# Mutating a nanobody against D,D-heptose 1,7-bisphosphate phosphatase

The target was D,D-heptose 1,7-bisphosphate phosphatase from a Saprospiraceae bacterium.

Target sequence: MKKQISIFLDRDGIINQQIENDYVKSIPEFVFRPDFLSEIQYLANSSNFIIVVTNQQGIGKKRMTQEALQKIHDYMVSETIAVGGRIDAVYHCPHLIDQNCNCRKPKTGMIEQAFKDFPKLKQDILIMIGDSPGDIEAAKSAGLISVGMIKYKNDNRFQDINPDYIIESLAQLRTEVLPAILNN

Starting nanobody, numbered sequentially along the chain: QVQLVESGGGLVQAGGSLRLSCAASESLDDFRYIGWFRQAPGPEREFVATIRILFDTIYYRNSVKGRFTISRDNAKNTVYLQMNNMKPEDTAVYYCAADLESSRNPGKGYDYWGQGTQVTVSS

Every structure and binding outcome here came from computation, not experiment.

## Trial 1: T50I, F55M, Y59I

The starting nanobody served as the first template. In its CDR2, Thr50 grazed target Ile81, Phe55 rested on Ala89 and Phe118, and Tyr59 lay along the target helix at Asp74, Val77 and Ile81.

Mutating all three was predicted to destabilize the complex severely, and no reliable pose emerged. Removing two aromatic rings from largely hydrophobic patches was a plausible cause, although no single mutation could be blamed.

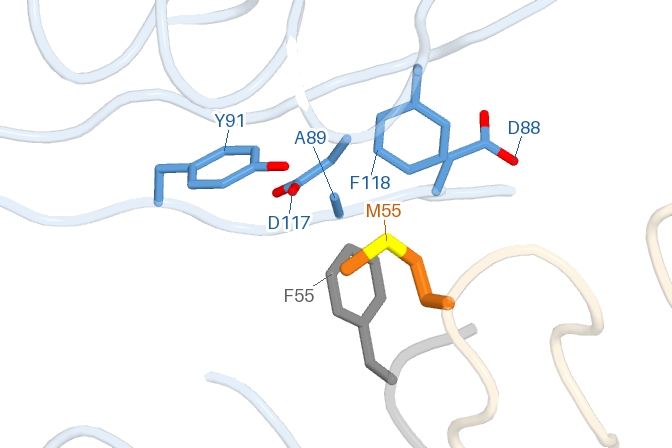
F55M, with the old side chain in gray, the new one in orange, and target residues including Ala89 and Phe118 in blue. Throughout, dashed lines are the polar contacts of just the one model drawn; the discussion ignores those that don't recur across predictions.

## Trial 2: K108G

Lys108 in CDR3 had only a glancing contact with target Asn45. With glycine in its place, computed binding went down, so the template was unchanged.

Gly108 brushed target Arg86 instead. Such faint contacts explained little, though glycine may have made the loop more flexible and costlier to order.

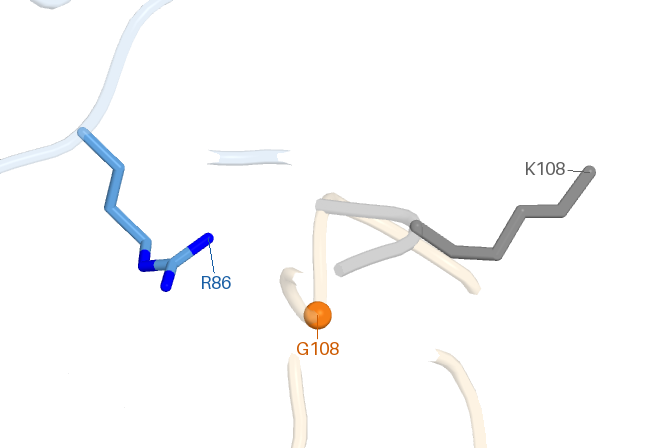
K108G beside target Arg86, with the old binder superimposed on the new pose.

## Trial 3: I58T

Ile58 in CDR2 made no persistent contact with the target. Changing it to the smaller, polar threonine was expected to enhance affinity, and this variant became the template.

Thr58 made no lasting contact either, but binder Glu101 now packed against target Phe49. The benefit was presumably indirect, perhaps a small change in how the loops sat.

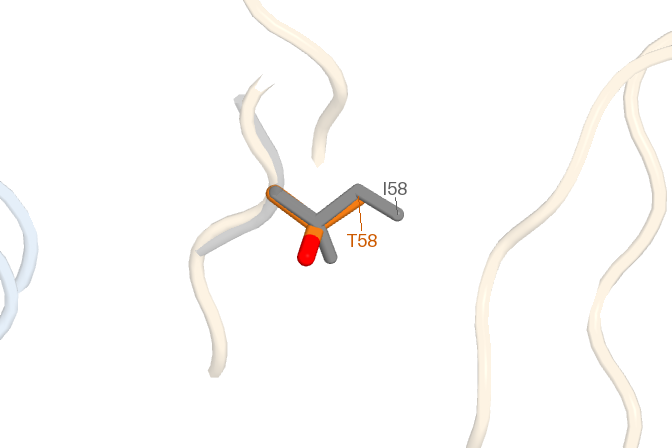
I58T, with no target residue near enough to draw.

## Trial 4: R32K, Y33N, Y59L

In CDR1, Arg32 formed a salt bridge with target Asp88, hydrogen-bonded to the Asn48 backbone and leaned on Arg86 despite their like charges. Binder Tyr33 touched target Ile81 and Arg86 and hydrogen-bonded to the Ile87 backbone. Binder Tyr59 covered target Asp74, Val77 and Ile81.

Computed binding fell sharply for the triple mutant, which could not be placed with confidence. Lysine kept the charge but lacked arginine's broad hydrogen-bonding group, and two rings were lost as well. Any of these could have mattered.

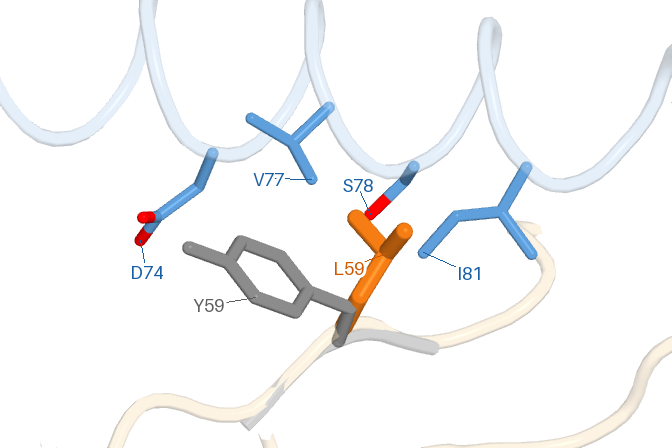
Y59L overlaid on the earlier pose, near target Asp74, Val77, Ser78 and Ile81.

## Trial 5: R32F, N105A, G107S

Binder Arg32, the partner of target Asp88, was changed along with two CDR3 residues. Asn105 had no steady contact, while Gly107 shared a backbone-to-backbone hydrogen bond with target Asn45.

The set was predicted to diminish binding greatly and gave no dependable structure. Phenylalanine could not form the salt bridge, and serine may have strained the loop, but these effects could not be separated.

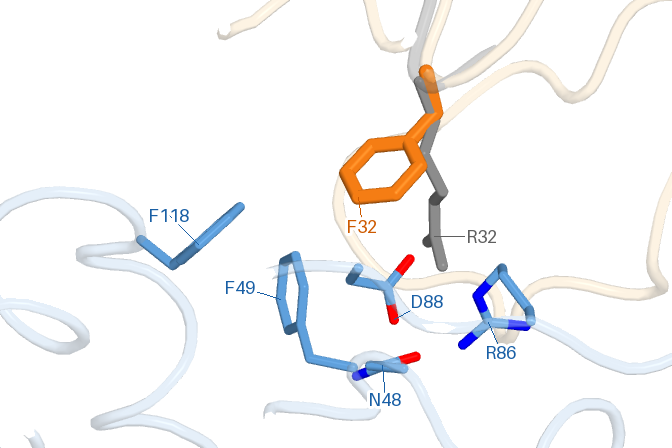
R32F with target residues including Asn48, Arg86 and Asp88.

## Trial 6: P106A

Pro106 in CDR3 sat against target Ser46. Alanine left computed binding about the same, and the template kept its proline.

Ala106 lightly touched target Gln4, Asn45, Ser47 and Asn48. In this template, neither the rigid ring nor its packing on Ser46 seemed essential.

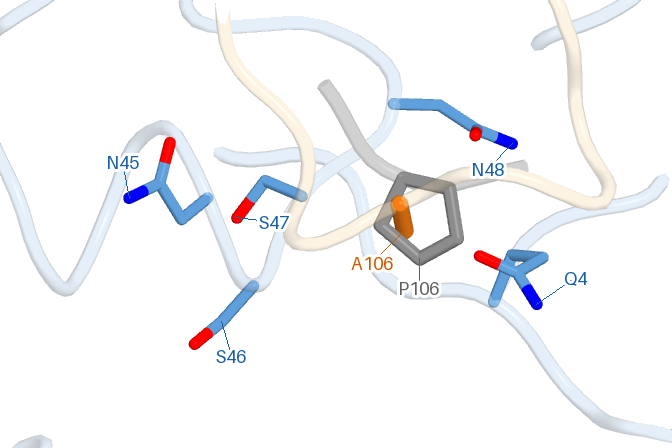
P106A among target Gln4 and Asn45 through Asn48.

## Trial 7: Y59F

This mutation removed just the hydroxyl from binder Tyr59, which lay across target Asp74, Val77 and Ile81. It was expected to reduce affinity and was not kept.

Phe59 touched the same residues, so the contacts did not explain the loss. The hydroxyl may have suited the polar edge of this patch, around target Asp74 and Ser78.

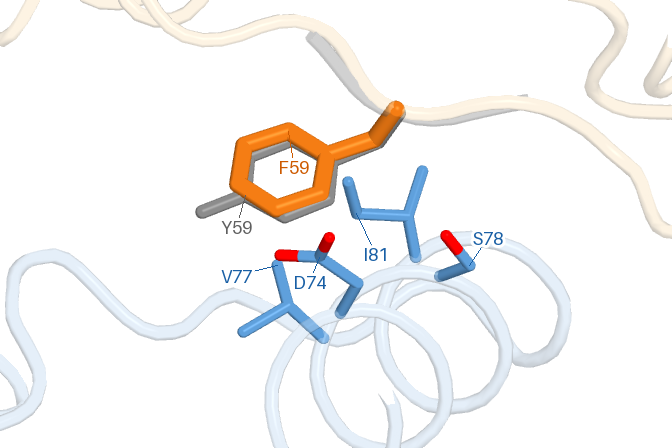
Y59F against target Asp74, Val77, Ser78 and Ile81.

## Trial 8: R32M

Here binder Arg32, which engaged target Asn48, Arg86 and Asp88, was mutated alone. Methionine was predicted to destabilize the complex strongly.

No trustworthy pose remained. A long, neutral side chain should have eased any repulsion from target Arg86, so the salt bridge and hydrogen bond were probably worth much more than that relief.

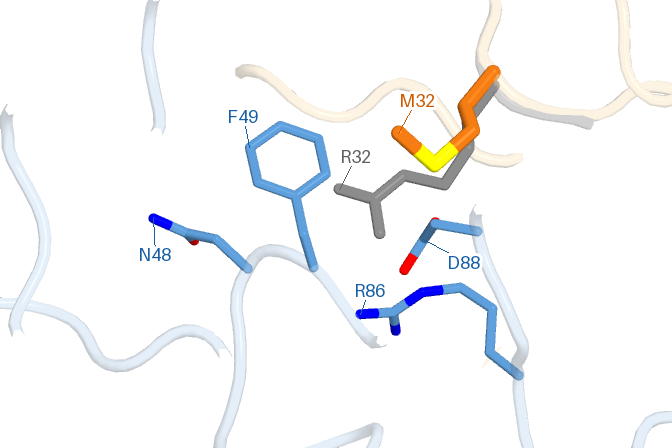
R32M overlaid on the earlier pose, near target Asn48, Phe49, Arg86 and Asp88.

## Trial 9: R32Y

Tyrosine replaced the same binder arginine, which linked target Asp88 and the Asn48 backbone. Computed binding dropped steeply, leaving the nanobody's placement uncertain.

A flat ring and a hydroxyl apparently could not stand in for a flexible, positively charged side chain facing an aspartate.

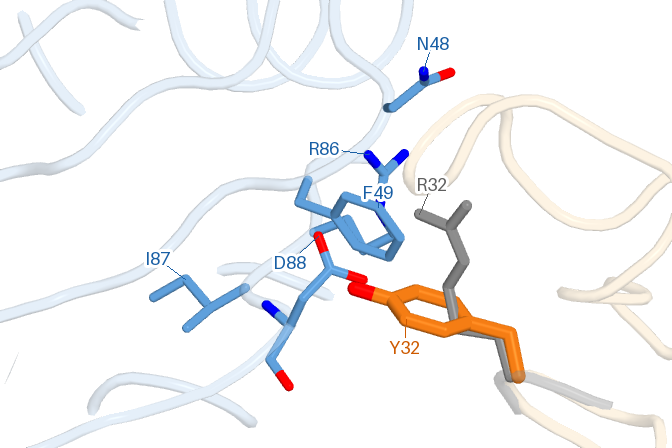
R32Y overlaid on the earlier pose, with target residues including Asn48, Arg86 and Asp88.

## Trial 10: L54F

Leu54 in CDR2 rested against target Phe118. Phenylalanine was predicted to boost binding, and L54F joined I58T in the template.

Phe54 kept that contact and also reached target Asp117. The larger, flatter side chain likely covered more surface and gave Phe118 another aromatic partner alongside binder Phe55.

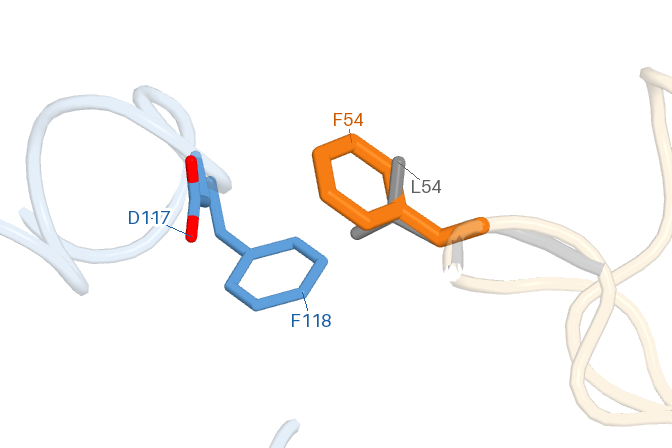
L54F beside target Asp117 and Phe118.

## Trial 11: Y33P, R52V, P106R

Binder Tyr33 contacted target Ile81, Arg86 and the Ile87 backbone. Arg52 in CDR2 hydrogen-bonded to the backbone of target Asp88, and binder Pro106 now only skimmed target Asn45.

Together, the mutations were expected to reduce affinity drastically, and the new contacts could not be modelled reliably. Proline and valine lacked the polar groups that had reached the target backbone, and moving prolines in and out could have reshaped two loops.

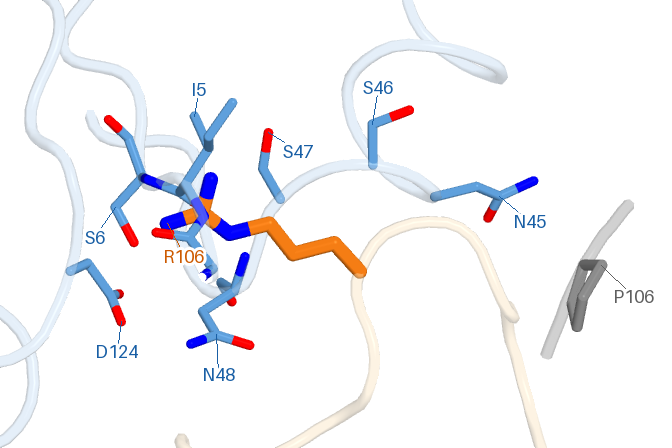
P106R overlaid on the earlier pose, with target residues including Gln4, Asn45 and Ser46.

## Trial 12: Y33F

Binder Tyr33 packed against target Ile81 and Arg86 while hydrogen-bonding to the Ile87 backbone. Deleting its hydroxyl made no appreciable difference to computed binding, and tyrosine stayed in the template.

Of those partners, Phe33 retained only Arg86. Elsewhere, binder Pro106 regained target Ser46, and binder Arg32 lost its packing against Asp88. The hydrogen bond appeared dispensable, at least with a ring still present.

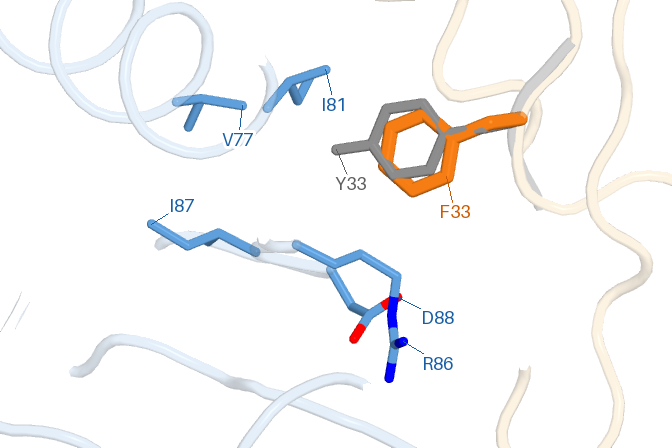
Y33F with target residues including Ile81, Arg86 and Ile87.

## Trial 13: D99T, K108G, Y110A

These CDR3 positions were all peripheral: Asp99 grazed target Arg86, Lys108 grazed target Asn45, and Tyr110 had no stable contact. The combination was predicted to stabilize the complex, and all three mutations entered the template.

Thr99 and Ala110 had no steady partners, while Gly108 brushed target Ala44, Asn45 and Gly84 through Arg86. Binder Arg32, Arg104 and Pro106 gained packing against target Phe49, Gln4 and Arg86, respectively. Arg32 stopped packing against Arg86, and binder Glu101 left Phe49.

The loop had probably resettled. Since K108G alone had lowered computed binding in an earlier template, the gain seemed to depend on the other mutations or the new context.

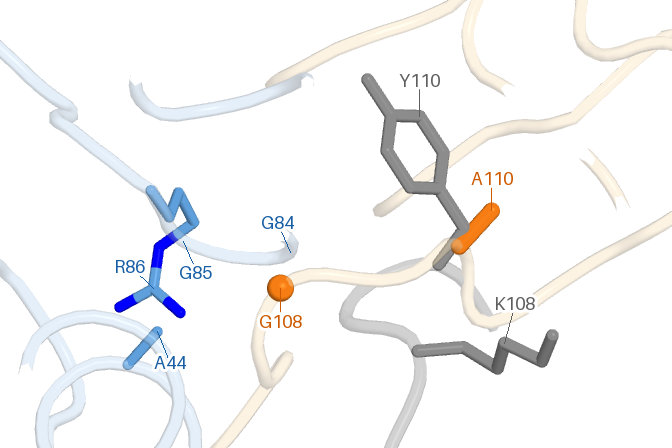
K108G and Y110A near target Ala44, Gly84, Gly85 and Arg86, with the old binder superimposed on the new pose.

## Trial 14: R52V

Binder Arg52 hydrogen-bonded to the backbone of target Asp88 and by now also lay against Phe118. Valine was predicted to diminish binding by a wide margin.

Val52 scarcely reached Asp88. Packing also vanished between binder Arg32, Tyr33 and Phe47 and target Asp88, Ile81 and Ala82, respectively. The spread of these losses suggested that the long arginine helped seat the whole nanobody.

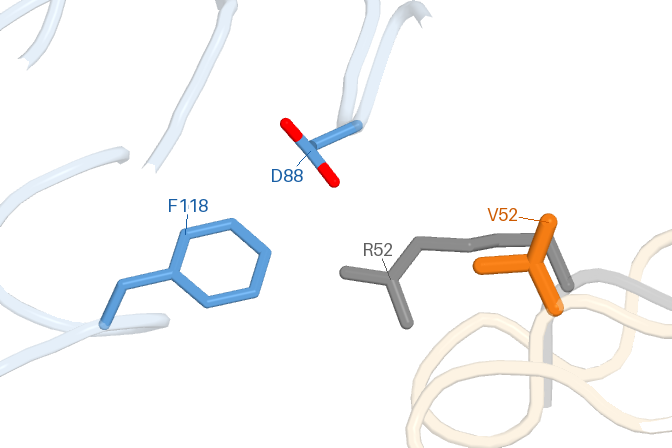
R52V beside target Asp88 and Phe118.

## Trial 15: F55W, R104L, P106A

On the binder, Phe55 covered target Ala89 and Phe118, Arg104 met target Gln4, and Pro106 sat against target Asn48 and Arg86. With all three replaced, computed binding plunged, and no credible pose was found.

Tryptophan may have been too bulky, or leucine a poor match for the polar glutamine. P106A had been tolerated earlier, but the proline had different partners now, so it too remained a suspect.

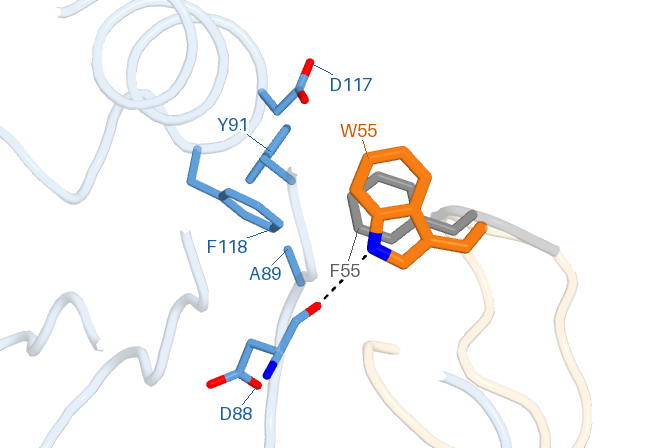
F55W with target residues including Ala89, Tyr91 and Phe118.

## Trial 16: G107N

Binder Gly107 used its backbone to hydrogen-bond with target Arg86. Asparagine there was expected to reduce affinity greatly.

The resulting pose was too uncertain to interpret. The loop may have needed backbone angles that favor glycine, or had no room for a side chain so near the target.

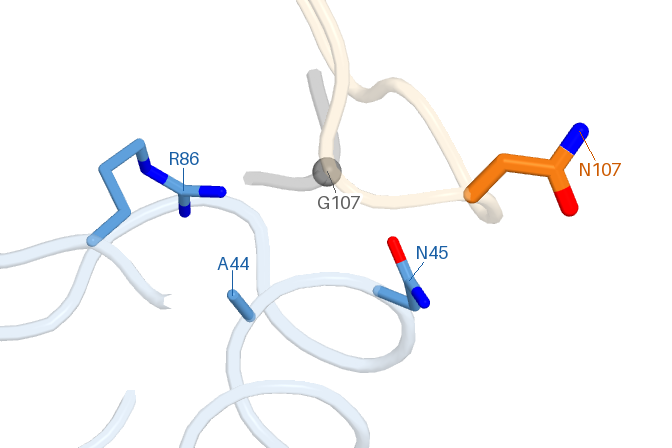
G107N overlaid on the earlier pose, near target Ala44, Asn45 and Arg86.

## Trial 17: Y59N, S103G, R104S

Binder Tyr59 spanned target Asp74, Val77, Ser78 and Ile81. In CDR3, Ser103 faintly touched target Asn48 and Arg104 rested on target Gln4. Shrinking all three was predicted to destabilize the complex heavily, so the template stood.

No well-defined pose resulted. Given the earlier sensitivity to Y59F, losing the tyrosine was a likely contributor, though the CDR3 mutations may have added to it.

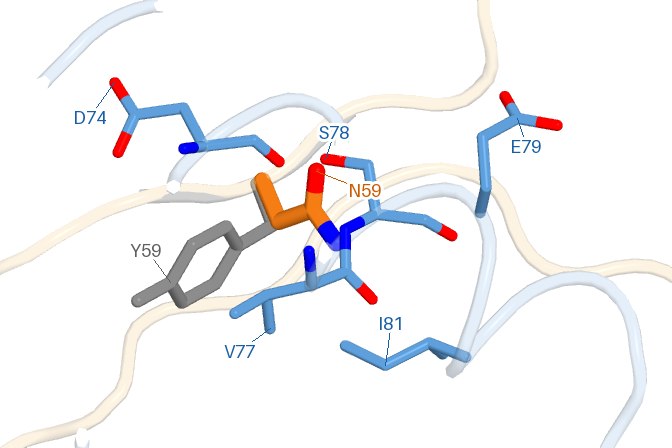
Y59N overlaid on the earlier pose, with target residues including Asp74, Val77, Ser78 and Ile81.

## The final design and what the predictions favored

The best design came from trial 13 and carried L54F, I58T, D99T, K108G and Y110A. Its computed binding was far above that of the starting nanobody, and its interface was modelled with confidence.

Final sequence: QVQLVESGGGLVQAGGSLRLSCAASESLDDFRYIGWFRQAPGPEREFVATIRIFFDTTYYRNSVKGRFTISRDNAKNTVYLQMNNMKPEDTAVYYCAATLESSRNPGGGADYWGQGTQVTVSS

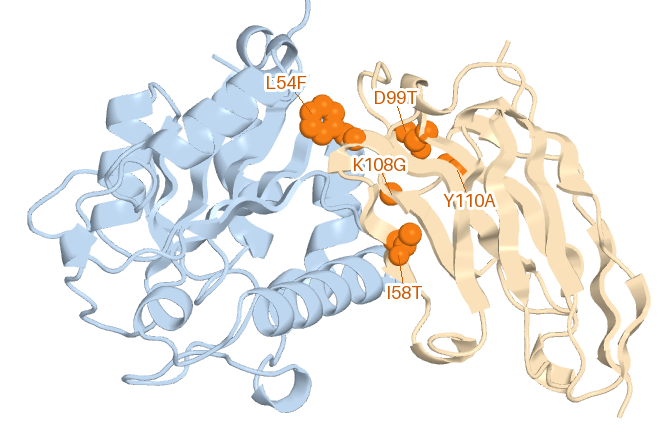
The whole final complex, with the target in pale blue, the binder in pale orange and the mutated side chains as orange spheres.

The predictions favored two binder arginines around target Asp88: Arg32 for the salt bridge and hydrogen bonds to target Asn48, and Arg52 for the Asp88 backbone.

On either side, they favored aromatic rings. Binder Phe54 and Phe55 covered target Phe118, while binder Tyr59, Tyr33 and framework Phe47 gathered around target Ile81. The backbone of binder Tyr60 hydrogen-bonded to Ser78 on the same target helix. Position 59 preferred tyrosine, whereas position 33 also accepted phenylalanine.

In CDR3, they favored Gly107 against target Arg86, with Pro106 packed alongside, and the smaller Thr99, Gly108 and Ala110 as a set. The changes to avoid, as far as the models showed, were uncharged residues at 32 or 52, loss of the tyrosine at 59, a side chain at 107, and K108G on its own.